Swaps in a minibinder against the head-to-tail connector complex protein

The target was the head-to-tail connector complex protein, or possibly one domain of it.

Target sequence: MSLDPMTSVVPFLRGQSDIPTGSVVGDMNDREVGDTTVYVYVEDGYRFLRDVGDRIYVSYEVYSLDRGEAVNLSLVVRKHLLEGFRDVSLGDLYFLDSHDEEYPNYEPDASSREHVYCGVVSLYCVEN

Starting binder: RRLTKEEREELWRKEREKAYLFLRNLKTGEFEPVYADDIKDKEDFIAYLRKNHYDKAADIVERR

All structures and outcomes below are predictions from a structural model, unverified by measurement.

With F22L and L26I included, the first variant was predicted to underperform the reference, meaning the best binder so far, here the starting one. Binder L22, in the first strand, still lay against target H99 and hydrogen bonded to it through the backbone, but lacked the backbone bond F22 had made to target Y124. In the following loop, L26 had touched target R86 and D87, while I26 reached only D87. Binder R2 gained salt bridges to target E102 and E107, but binder L49 left target L96. The thinner packing may have outweighed the new charge pairs.

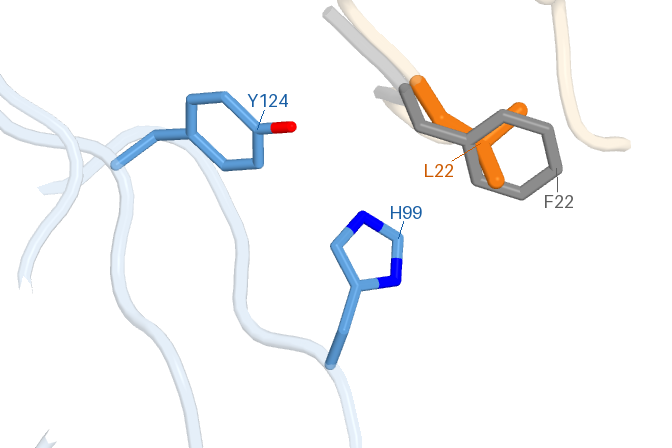
F22L near target H99 and Y124, with the old side chain gray, the new one orange and target residues blue. In every panel, a dashed line is a polar contact in that particular model; the text counts only contacts that most of the models share.

The predicted effect on affinity of L21P with H53G was negligible, and the reference stayed. Binder L21 had rested on target F48 and Y124, whereas P21 only grazed target H99. Binder F22 now packed against target Y124 instead of H99, perhaps compensating, though it lost its backbone bond to Y124. Loop position 53 made no lasting contact in either form.

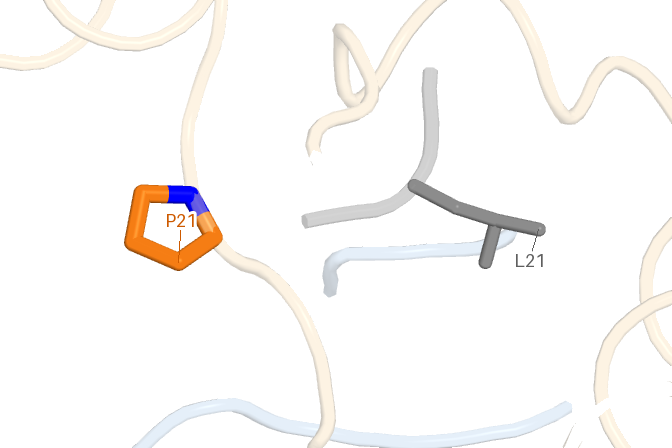
L21P, with the old binder overlaid on the new pose and no target residue near enough to draw.

Next came R16Q with I39Y, which tended to worsen predicted binding. The variant could not be placed reliably on the target. Binder R16, in the first helix, had only brushed target R55, D100 and E101, and loop residue I39 had no consistent partner, so the contacts did not explain the loss.

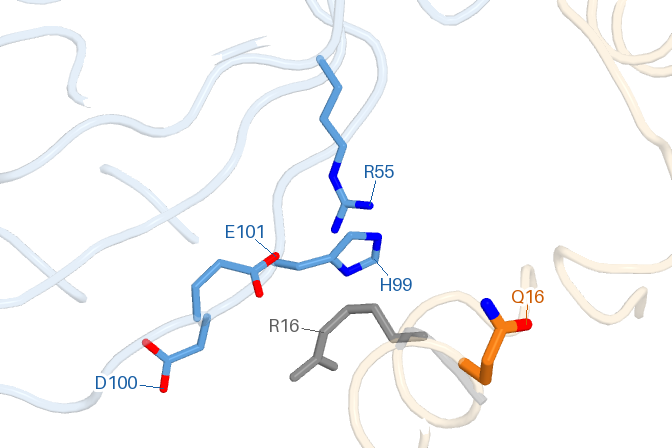
R16Q overlaid on the earlier pose, near target R55, H99, D100 and E101.

For R16Q with L21Q, predicted affinity was sharply down, again without a dependable pose. Both this and the previous variant carried R16Q, so the steeper fall pointed toward L21Q. A polar amide would plausibly sit poorly against target F48 and Y124, although the tolerated proline had shown that leucine itself was dispensable.

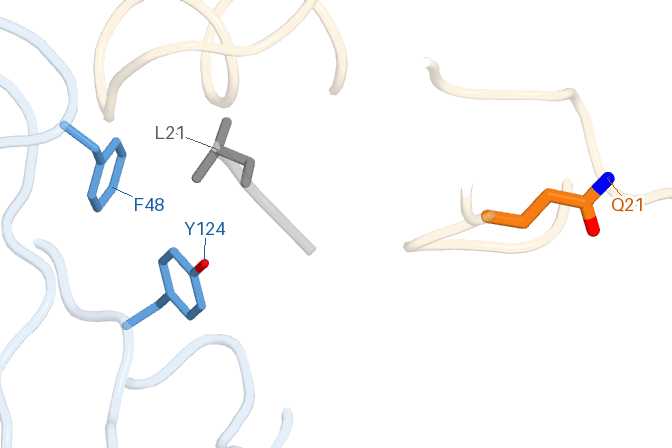
L21Q overlaid on the earlier pose, beside target F48 and Y124.

Carrying L23R and R64M, the binder was expected to fall far short of the reference, and no clear binding mode emerged. Binder L23, in the first strand, had packed against target L96 and Y124, an awkward place to bury a charge. The terminal R64 had hydrogen bonded to the backbone of target V52, which a methionine side chain cannot readily do. Either swap could have been responsible.

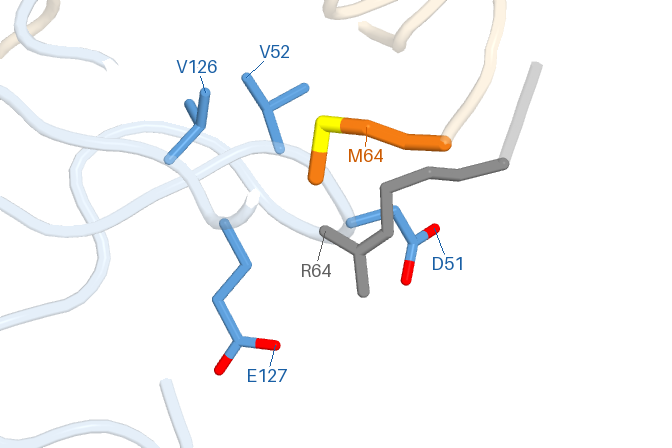
R64M near target D51, V52, V126 and E127.

The combined effect of R16D, Y20Q and D41N on predicted affinity was close to none, so the reference was kept. Binder D16 had no regular partner, and N41 skimmed target L49 just as D41 had. Binder Y20 had packed against target F48 and hydrogen bonded to the backbone of target F48 and L49, while Q20 only glanced off target Y46 and Y124. Neither R16 nor the Y20 ring seemed essential at this stage.

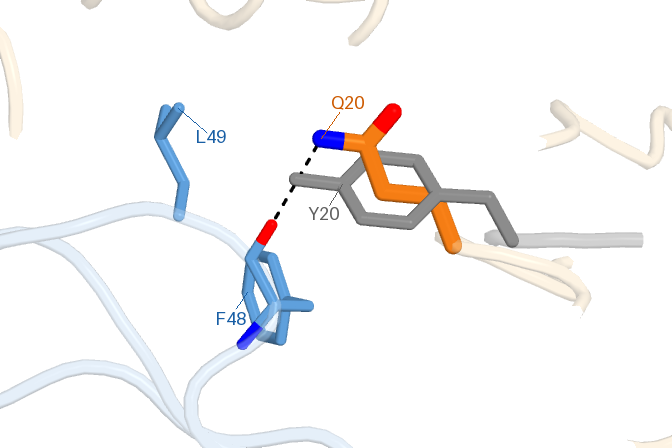
Y20Q beside target F48 and L49.

The pair W12R and F22R improved predicted binding and became the reference. Binder W12, in the first helix, had made no lasting contact. R12 formed salt bridges with target E43 and D44 and lay against D44 and Y57, its long, positive side chain well matched to that acidic patch. Binder R22 kept the packing and backbone bond to target H99 but not the bond to Y124. Binder K42 also reached target V52, and binder R64 paired with target E127, though binder E15 came near the like-charged target E101. The R12 salt bridges were a likely source of the gain, but neither swap was tested alone.

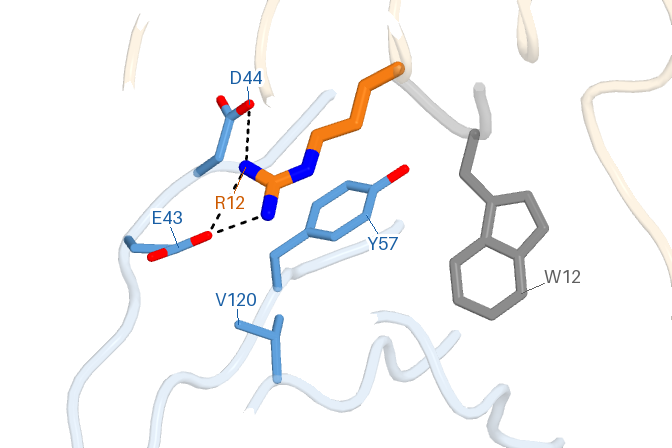
W12R with target E43, D44, Y57 and V120, the old binder overlaid on the new pose.

With R2H, F45V and A57F, predicted affinity dropped steeply and the pose became uncertain. Binder R2 had lain against target E102 and E107, forming a salt bridge with E102 that a mostly neutral histidine would struggle to keep. Binder F45, in the second helix, had covered target F48, L49 and V52, and valine offers much less surface. In the third helix, a bulky ring where A57 had met target Y94 may have caused crowding.

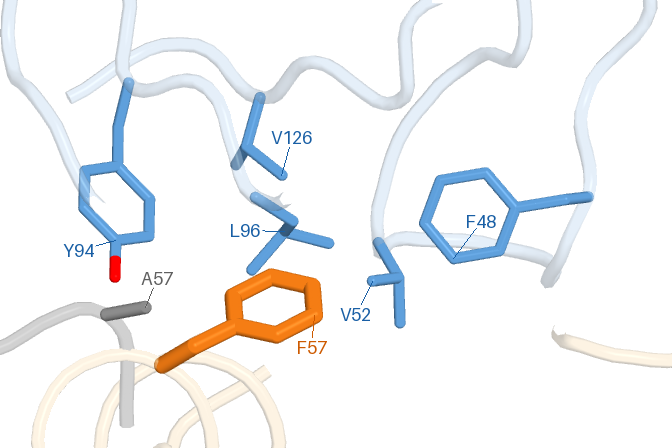
A57F among target F48, V52, Y94, L96 and V126.

Once E9Q and L21M were included, the binder was predicted to outbind the reference, and both swaps were carried forward. The contacts were unchanged and gave no direct explanation: binder position 9 still grazed target D44, and M21 packed against target F48 and Y124. Removing a negative charge near D44 may have eased repulsion, or flexible methionine may have fitted the rings better.

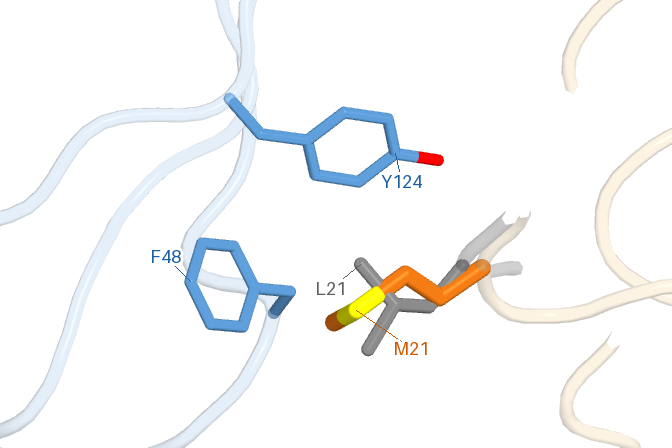
L21M against target F48 and Y124.

The modelled effect on affinity of L26S with V61I was detrimental. Binder S26 hardly reached target R86, where L26 had packed against both R86 and D87. Binder I61 met target V52 and V126 as valine had. Binder L23 and L49 lost target L96, and binder Y54 lost target D87, despite new contacts from binder F45 and R64. As in the first variant, replacing L26 coincided with looser packing around target L96, hinting that it helped seat this region.

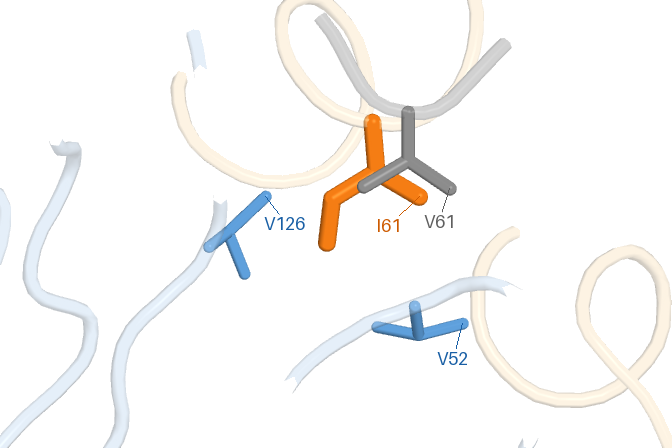
V61I beside target V52 and V126.

Together, R12K, F31M and K40D tended to weaken predicted binding. Binder K12 retained the salt bridges to target E43 and D44 and the packing on Y57. Binder M31, in the second strand, touched target H99 as F31 had, and D40 lost only the faint contact of K40 with target L49. So little changed that the cause remained unclear.

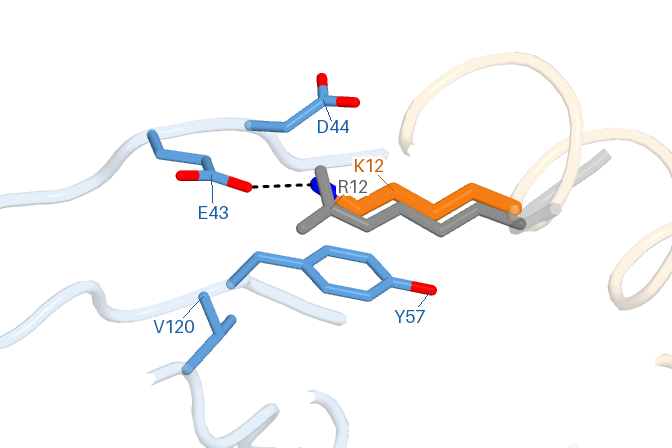
R12K with target E43, D44, Y57 and V120.

For A19S, A36Y and A57V, predicted affinity was strongly up, and the variant became the reference. Neither binder loop alanine, A19 or A36, had engaged the target consistently. S19 now hydrogen bonded to target Y46 and R55, while Y36 packed against target F48 and Y124 and hydrogen bonded to Y46 and Y124. Tyrosine probably suited this aromatic patch by offering both a ring and a hydroxyl. Binder V57 met target L96, where A57 had met Y94.

The first strand also appeared to slide. Binder Y20 took over the backbone bond to target H99 from R22, which now formed a salt bridge with target D97, and binder L23 left target Y124. Binder E15 no longer sat near target E101. The gain could not be assigned to any single swap.

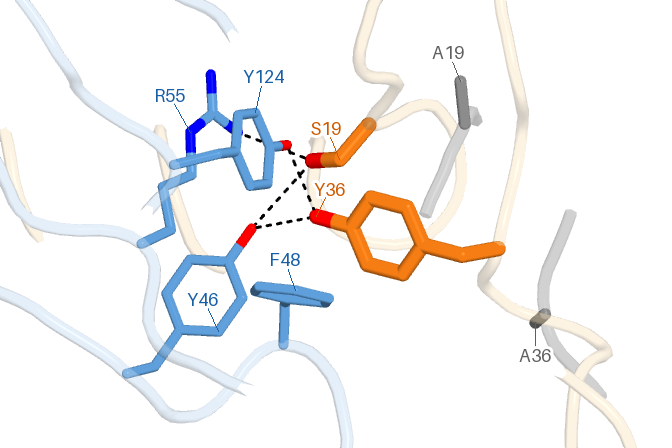
A36Y and A19S with target Y46, F48, R55 and Y124, the old binder overlaid on the new pose.

With R16A and I60F, the binder was expected to trail the new reference by a wide margin. Binder R16 had come to pack against target Y46, and alanine lost that contact. Binder F60 still met target Y94, as I60 had. New interactions of binder R2 with target E107 and binder R22 with target H99 did not compensate. Position 16, once tolerant of aspartate, may have mattered more in the new arrangement, though the larger F60 could also have fitted poorly.

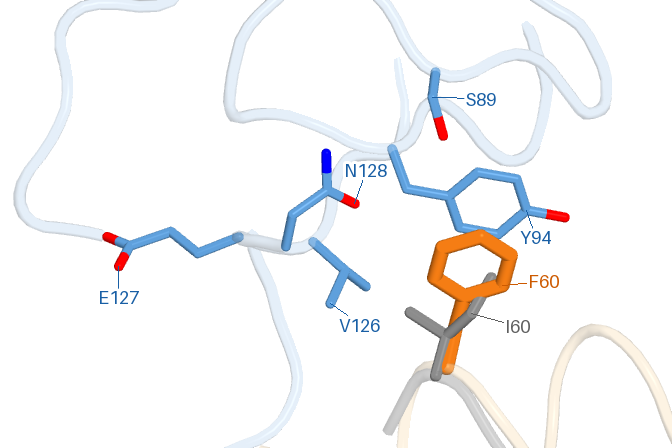
I60F near target S89, Y94, V126, E127 and N128.

The computed effect on affinity of R16Q, Y20H and M21I was strongly detrimental. Binder Q16 still touched target Y46, and I21 kept methionine's contacts with target F48, L96 and Y124. Binder H20 held on to target H99 but lacked the backbone bond Y20 had made to Y124. Binder S19 and Y36 both lost their hydrogen bonds to target Y46, and binder F45 left target F48, suggesting that the disturbance spread across the aromatic patch.

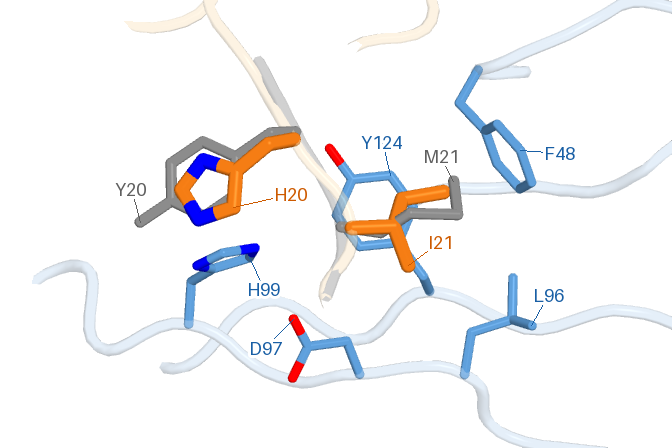
M21I and Y20H with target F48, L96, D97, H99 and Y124.

The set R1K, R16N and L23N greatly worsened predicted binding and left no trustworthy pose. Binder R1 had no stable partner, making its conservative swap the least likely cause. Asparagine was short for reaching target Y46 from binder position 16, and polar for covering target L96 from position 23.

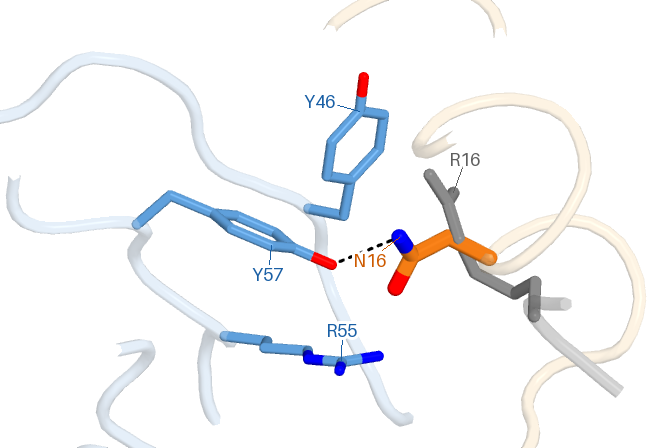
R16N near target Y46, R55 and Y57.

For R12M, R22Q and L23Q, predicted affinity was far down, with the binder's placement unresolved. Methionine could not keep the salt bridges of binder R12 to target E43 and D44. Binder R22 had paired with target D97 and hydrogen bonded to the backbone of target S98, despite the nearby positive target R86, and glutamine removed its charge. Binder Q23 again put a polar group where leucine had covered target L96. Any of these could have contributed.

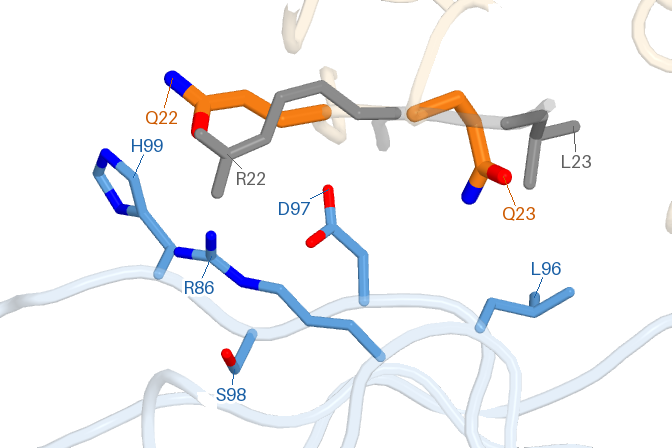
R22Q and L23Q with target R86, L96, D97, S98 and H99.

With R16Y and F31E included, the binder was predicted to fall well below the reference. Binder Y16 still packed against target Y46. Binder F31 had rested on target R86 and D87, but E31 only brushed target H99, perhaps repelled by D87. Binder S19 lost its hydrogen bonds to target Y46 and R55, and the backbone bond to target H99 returned from binder Y20 to R22, suggesting that the strand had slipped back.

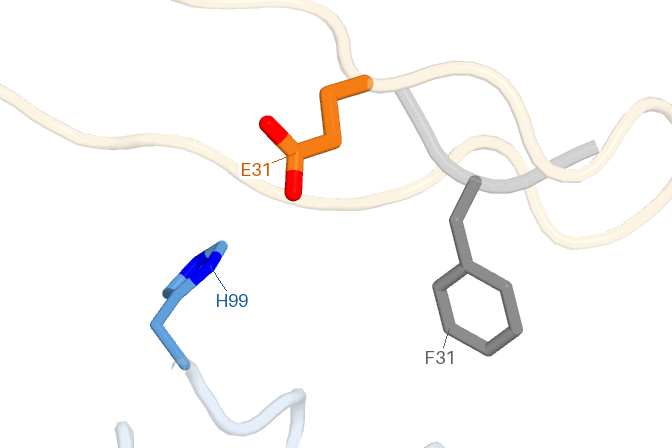
F31E near target H99, the old binder overlaid on the new pose.

The best design overall was the variant that added A19S, A36Y and A57V to the retained W12R, F22R, E9Q and L21M. It was predicted to bind far better than the starting binder, and its interface was modelled with confidence.

Final binder: RRLTKEERQELRRKEREKSYMRLRNLKTGEFEPVYYDDIKDKEDFIAYLRKNHYDKVADIVERR

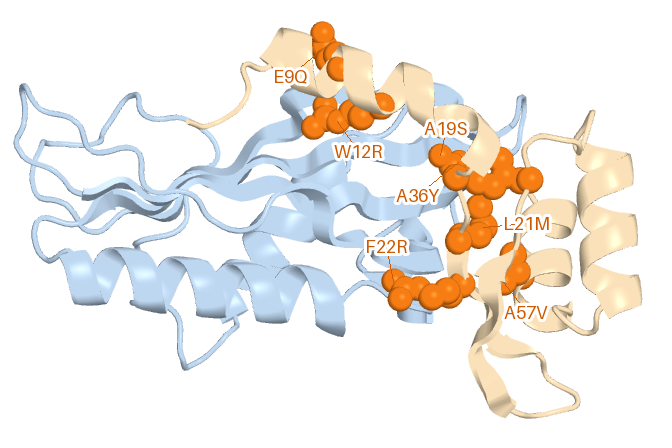
The final complex, with the target pale blue, the binder pale orange and side chains that differ from the start as orange spheres.

The predictions favored a binder that covered the target's hydrophobic strand surface at F48, L49, V52, Y94, L96 and Y124. Binder M21, L23, F45, V57, I60 and V61 supplied nonpolar side chains for this. Beside them, the small hydroxyl of binder S19 and the phenol of Y36 hydrogen bonded to target Y46, with R16 packed alongside. Binder Y20 and R22 joined the target's H99 and D97 through backbone bonds, and the ring of binder F31 rested on target R86 and D87. The favored design also met the target's acids with positive charge: binder R12 at target E43 and D44, R8 at E43 and E102, R2 at E102, R22 at D97 and K56 at D87.

The predictions argued against polar or charged residues at binder position 23, glutamine at 21, a smaller side chain at 45, large rings at 57 or 60, and replacing L26 or F31. They also discouraged removing the arginines at 2, 12 and 22, or R16 once S19 and Y36 were present. Every variant combined swaps, so these preferences remained inferences about individual positions.